# Fitting a minibinder to a probable 6-oxopurine nucleoside phosphorylase

An arginine on one of the target's strands gave this site a distinctive feature, lying between two helices of the starting binder. The target was a probable 6-oxopurine nucleoside phosphorylase from Pseudomonadota, and the binder was an 89-residue helical protein. All structures were computed, and the effects on binding are estimates that no experiment has tested.

Target sequence: MLAIIGGSGLTQLSNLNITRRQVVRTPYGEPSGALTFGTIEGREVVFLARHGYGHTIPPHEVNYRANIWALHAENALDVVSIASVGGIRADLVPGTLALPDQIIDYTHGRDQTFSDQTYRSVTHIDFTYPYSDAMRKRLHRAAATAGVPLVDGGTYAATQGPRLETAAEINRLERDGADMVGMTGMPEAALARELGLSYAAVAVVVNYAAGRGASAAGVRLEEINAVSQAAMARVRKVLDSLLILDAD

Starting design: MTKEEKFLFFRDLFYRVLVKVYKKEPNADEIFKKAQKVLNYEFENREEFLKYSDEEKLKFFKELGFDLSPFYDWFKEAYEKDLKNGGEF

Each mutant was made from the running best and compared with it.

## Y15->N

Y15->N sent predicted binding sharply downward. In the binder's first helix, Y15 had rested against target V23, P31, G33 and A34 and hydrogen-bonded to the P31 backbone. The mutant had no reliable docked arrangement. Asparagine can form hydrogen bonds, but probably lacked the reach and flat surface to cover this nonpolar patch.

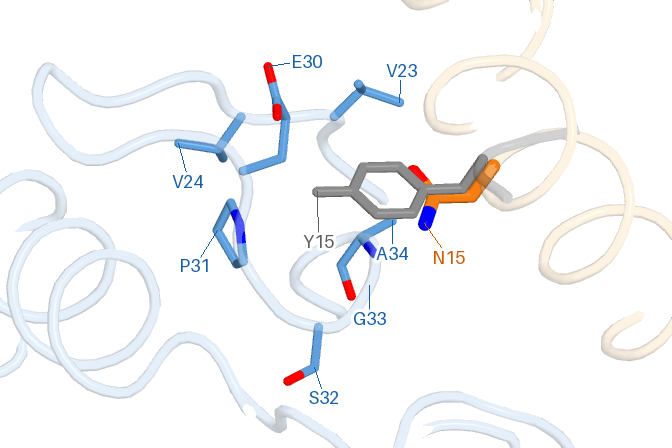
Y15->N near target V23, P31, G33 and A34, with the old side chain gray, the new one orange and target residues blue. Dashes in these pictures mark polar contacts in a single prediction; some don't hold up in repeat predictions, and the text doesn't count them.

## A28->L

A28->L greatly weakened the predicted interaction. Binder A28, in the second helix, had only grazed target R25, and with leucine the complex could not be modeled confidently. The slight original contact may have reflected a narrow gap with no room for a larger side chain.

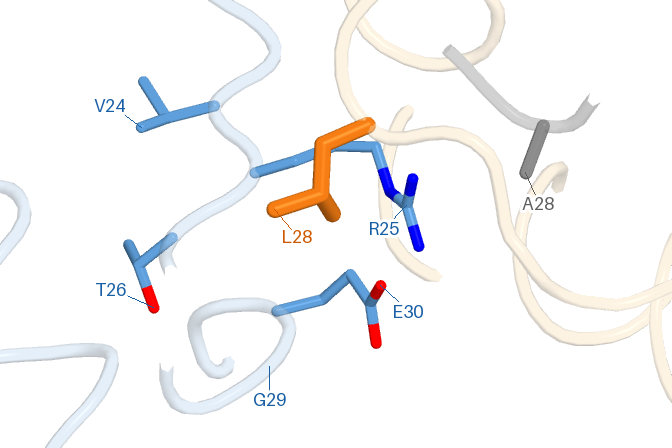
A28->L laid onto the earlier design's pose, near target V24, R25 and E30.

## Y15->R

Relative to the running best, Y15->R seemed to strongly disfavor complex formation in the model. No dependable pose replaced the one in which tyrosine covered target V23 through A34. Arginine has ample length, but a flexible, charged chain was presumably a poor substitute for a ring.

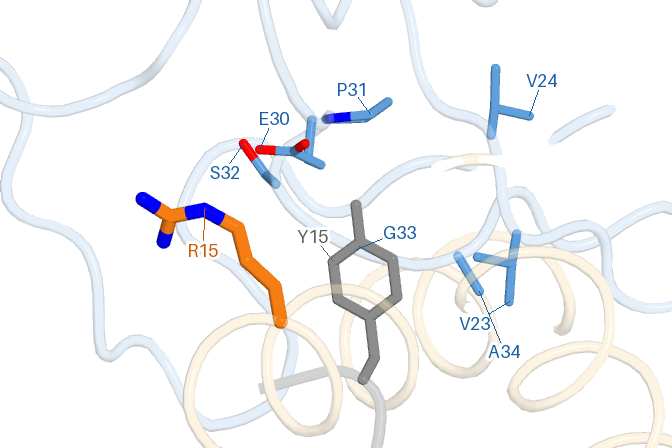
Y15->R laid onto the earlier design's pose, near target V23, P31, G33 and A34.

## N85->Q

N85->Q was predicted to bind about as well as the running best. Binder N85, in the fourth helix, had lain against target N225 and hydrogen-bonded to it through both backbone and side chain. The longer glutamine hardly reached it, suggesting that those bonds contributed little. The starting design stayed in place.

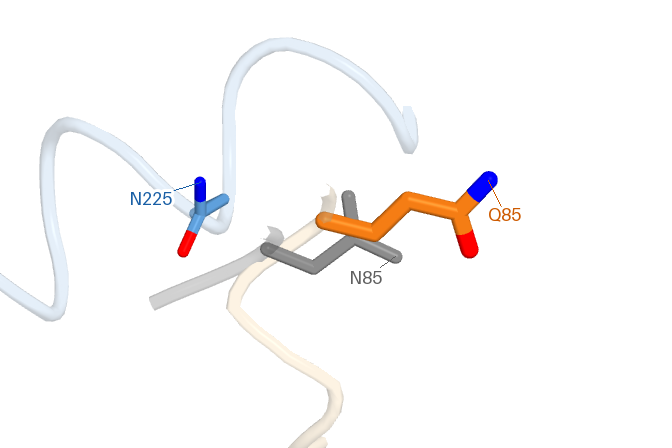
N85->Q beside target N225.

## R11->K

Per the model, binding after R11->K fell steeply. Binder R11, in the first helix, had leaned on target R21 despite their like charges and hydrogen-bonded to target T36. The lysine mutant could not be placed with confidence. Lysine keeps the charge but has fewer hydrogen-bond donors, so the link to T36 may have mattered in this background.

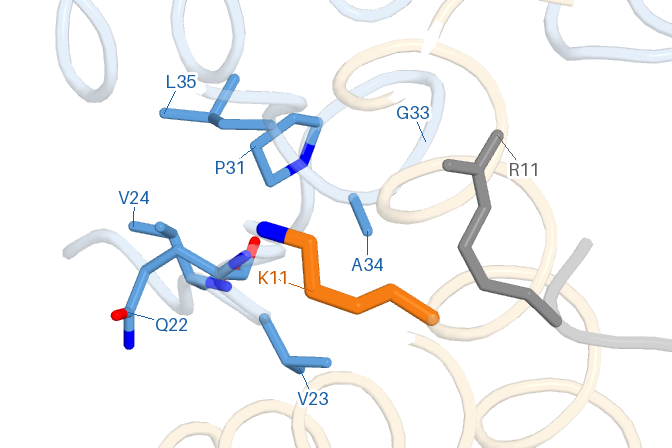
R11->K laid onto the earlier design's pose, near target Q22, V23 and A34.

## K23->S

K23->S enhanced predicted binding, and this mutant became the running best. Serine kept the backbone hydrogen bond from the binder's first helix to target R25, while giving up lysine's contact with target E30. Elsewhere, binder D12 gained a salt bridge to target R21, binder R11 lost its bond to target T36, and binder F43 left target R21. Removing a positive charge near R25 may have helped, as may the new salt bridge.

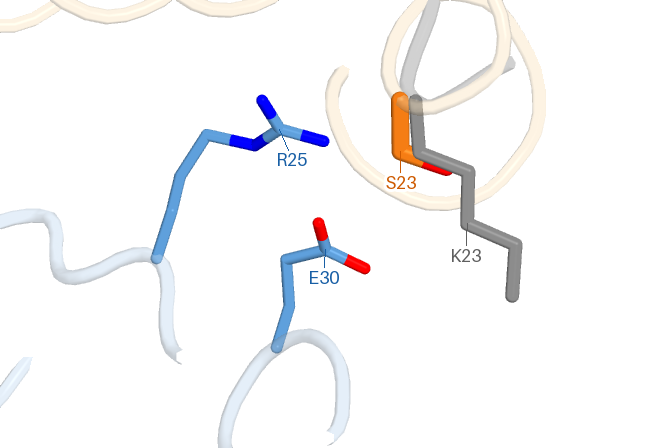
K23->S beside target R25 and E30.

## Y15->R in the S23 background

With Y15->R, the direction of predicted binding was again steeply downward. Tyrosine had still contacted target V23, G33 and A34 and bonded to the P31 backbone, and arginine again left the pose uncertain. The need for the ring apparently persisted with S23 present.

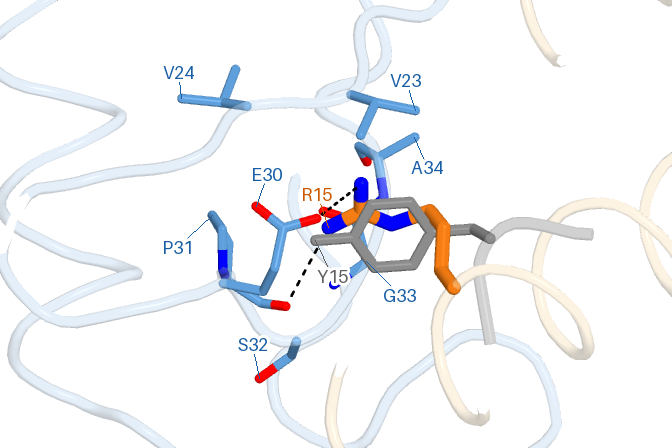
Y15->R near target V23, P31, G33 and A34.

## A28->T

A28->T made the modeled interaction much weaker. Threonine pressed against target R25, which alanine had merely brushed, but binder S23 lost its backbone hydrogen bond to that arginine. Together with the leucine mutant, this suggested that extra bulk at position 28 disturbed the fit around R25.

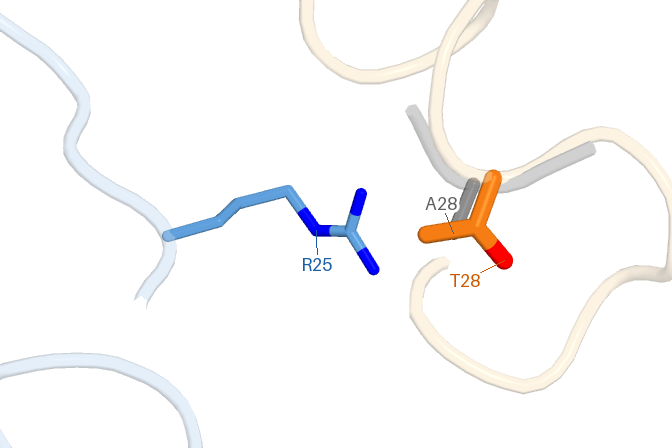
A28->T beside target R25.

## K84->R and F89->Q

Together, K84->R and F89->Q seemed to leave predicted complex formation unaffected, and neither was kept. Binder K84, in the fourth helix, had skimmed target Q229, and arginine skimmed both Q229 and N225. At the binder's C-terminus, F89 had no stable partner, and glutamine only approached target S14. Such marginal contacts probably had little to gain or lose.

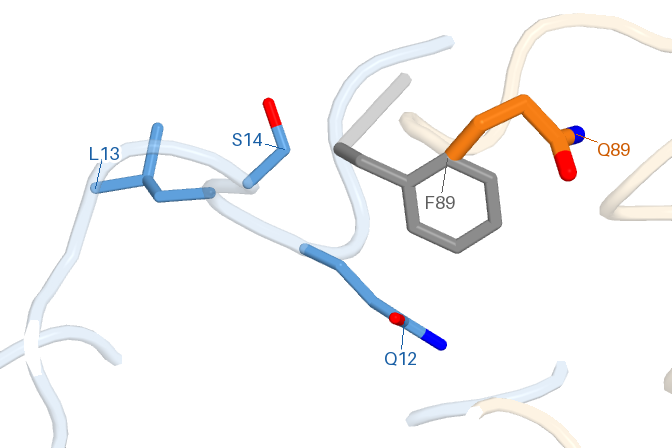
F89->Q near target Q12, L13 and S14.

## N40->D and D73->E

The mutant carrying N40->D and D73->E was predicted to bind better and became the running best. Binder N40, in the second helix, had made no lasting contact, whereas aspartate came just within reach of target R21. Position 73, in the fourth helix, stayed clear of the target with either acid. Added negative charge near the target's arginines was a plausible cause, but neither change was tested alone.

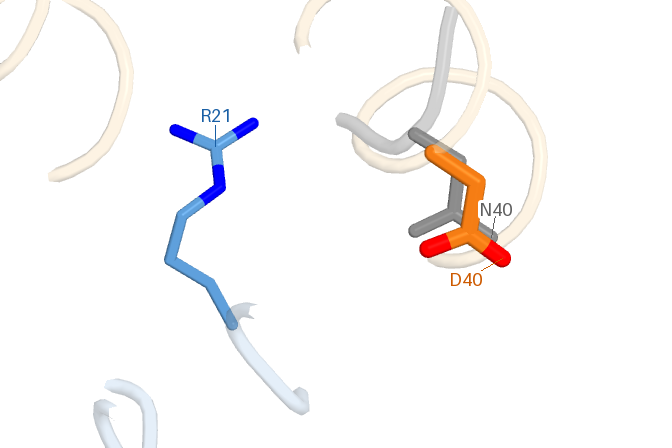
N40->D beside target R21.

## F75->Y

Modeled binding moved downward after F75->Y. Binder F75, in the fourth helix, had rested on target T56, but tyrosine held no consistent contact, and binder D82 lost its hydrogen bond and packing with target T11. In this background, the added hydroxyl apparently found no partner and may have unsettled the helix's fit.

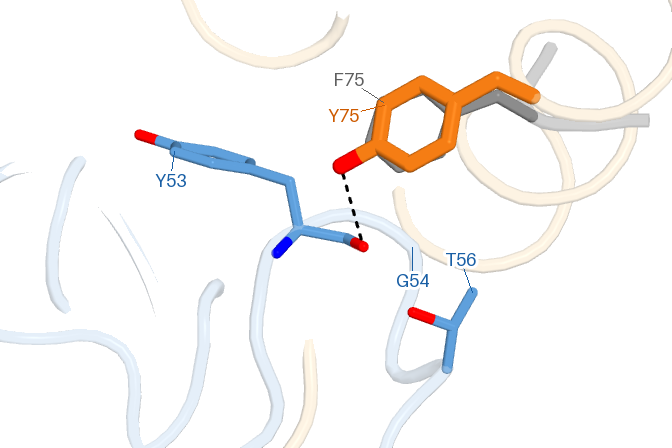
F75->Y near target Y53, G54 and T56.

## Y15->A and S23->T

Predicted binding was greatly diminished by Y15->A with S23->T. Alanine retained only a faint touch on target A34, losing the rest of tyrosine's packing and its bond to the target P31 backbone. Threonine preserved the backbone bond to target R25. The missing ring was the likelier cause, given the other position 15 mutants, though the pair was not separated.

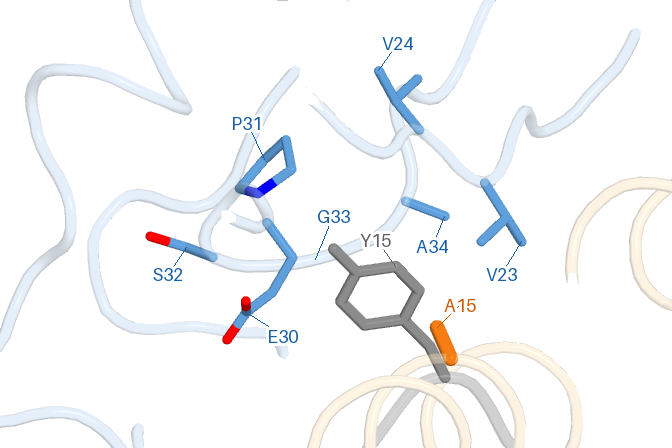
Y15->A near target V23, P31, G33 and A34.

## F43->N and Y79->H

F43->N with Y79->H lowered predicted binding. Binder F43, in the second helix, had covered target I18, T19 and R21, while asparagine scarcely met T19. Binder Y79, in the fourth, had lain on target Y53 and G54 and hydrogen-bonded to target Q12, while histidine only brushed G54.

Binder D82 traded target T11 for a bond to target S8, and binder E88 and F89 settled on target H55 and I82, respectively. These gains seemingly could not offset the loss of two large rings, whose separate contributions remained unknown.

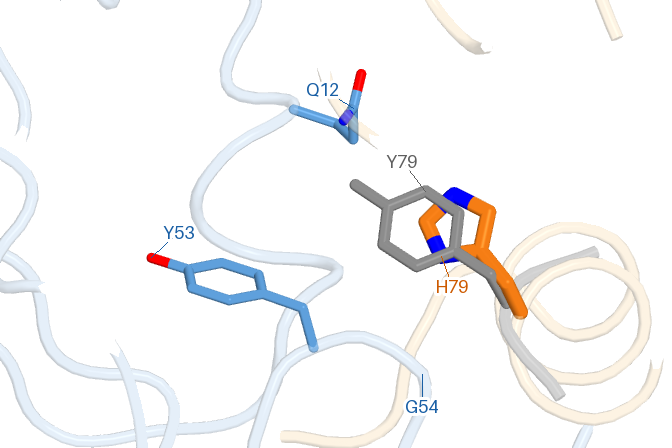
Y79->H near target Q12, Y53 and G54.

## R11->K in the S23, D40 and E73 background

This time R11->K strengthened the predicted interaction and was carried forward. Lysine still lay against target R21, but without the close approach of like charges. Binder L8 gained packing on target I18, and binder Q36 a hydrogen bond to target Q22. Unlike in the starting design, arginine had no bond to target T36 left to lose, which may explain the opposite outcome.

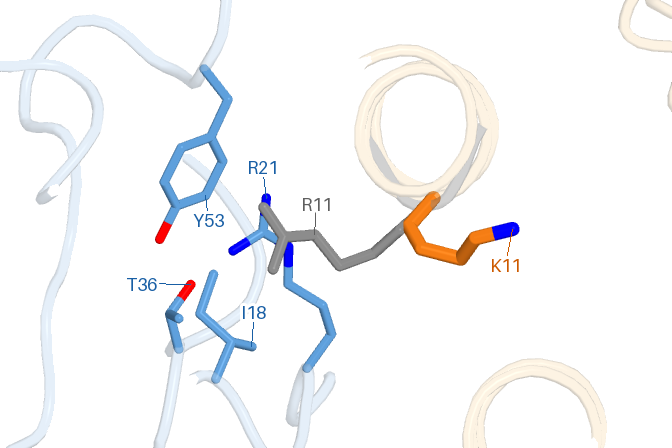
R11->K near target I18, R21, T36 and Y53.

## R16->E, F75->Y and E88->I

R16->E, F75->Y and E88->I together favored complex formation in the model, and all were kept. Binder R16, in the first helix, had grazed target T56 and I57, and glutamate grazed only T56. Where F75 had contacted target T56, Y75 now also lay on target G54 and hydrogen-bonded to its backbone. In the binder's tail, E88 had rested on target H55, whereas isoleucine nestled against target S8, I224 and S228.

Binder R46 gained a bond to the target I18 backbone. Binder D82 gained one to target H55 but left G54, and binder N85 stopped packing on target N225. A nonpolar tail contact and a satisfied hydroxyl could both have helped, but no single change could be credited, and F75->Y alone had earlier lowered predicted binding.

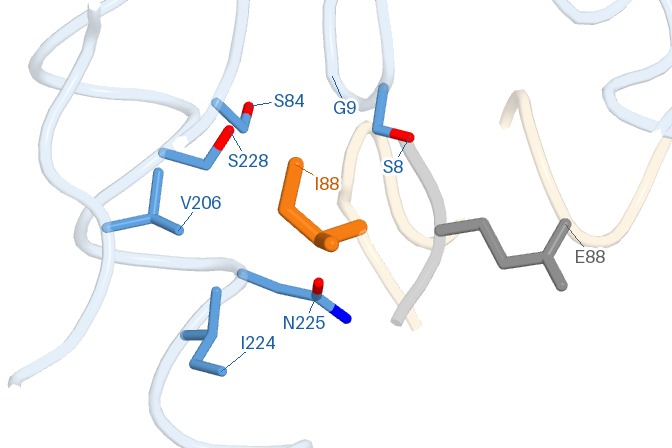
E88->I near target S8, I224, N225 and S228.

## The final design

This last mutant was the best overall, with a confidently modeled interface and far stronger predicted binding than the start. It carried R11->K, R16->E, K23->S, N40->D, D73->E, F75->Y and E88->I.

Final design: MTKEEKFLFFKDLFYEVLVKVYSKEPNADEIFKKAQKVLDYEFENREEFLKYSDEEKLKFFKELGFDLSPFYEWYKEAYEKDLKNGGIF

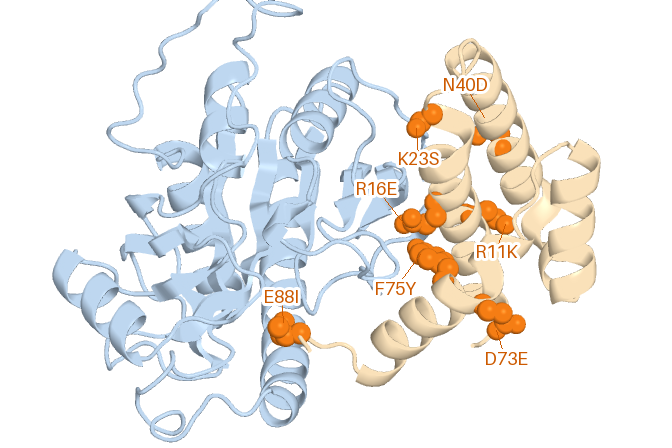
The final complex, with the target pale blue, the binder pale orange and side chains that differ from the start as orange spheres.

## What this target wants from a binder

Most clearly, the predictions favored tyrosine at binder position 15, covering target V23, P31, G33 and A34, and a small alanine at 28 beside target R25. They also favored serine over lysine at 23, and keeping the aromatic pair F43 and Y79.

In the final model, binder acids D12, D29 and D40 paired with target R21, R25 and R20, respectively. Binder F32 and Q36 held the stretch around target V23, while W74, Y75 and D82 met the target loop at G54 to T56. Binder I88 and F89 offered nonpolar surface to target I224, though these contacts were not tested individually.

The predictions argued against removing the ring at 15, enlarging 28, or shrinking 43 and 79 together. Lysine at 11 and tyrosine at 75 were favored only in certain company, so each needs judging alongside the rest of the binder.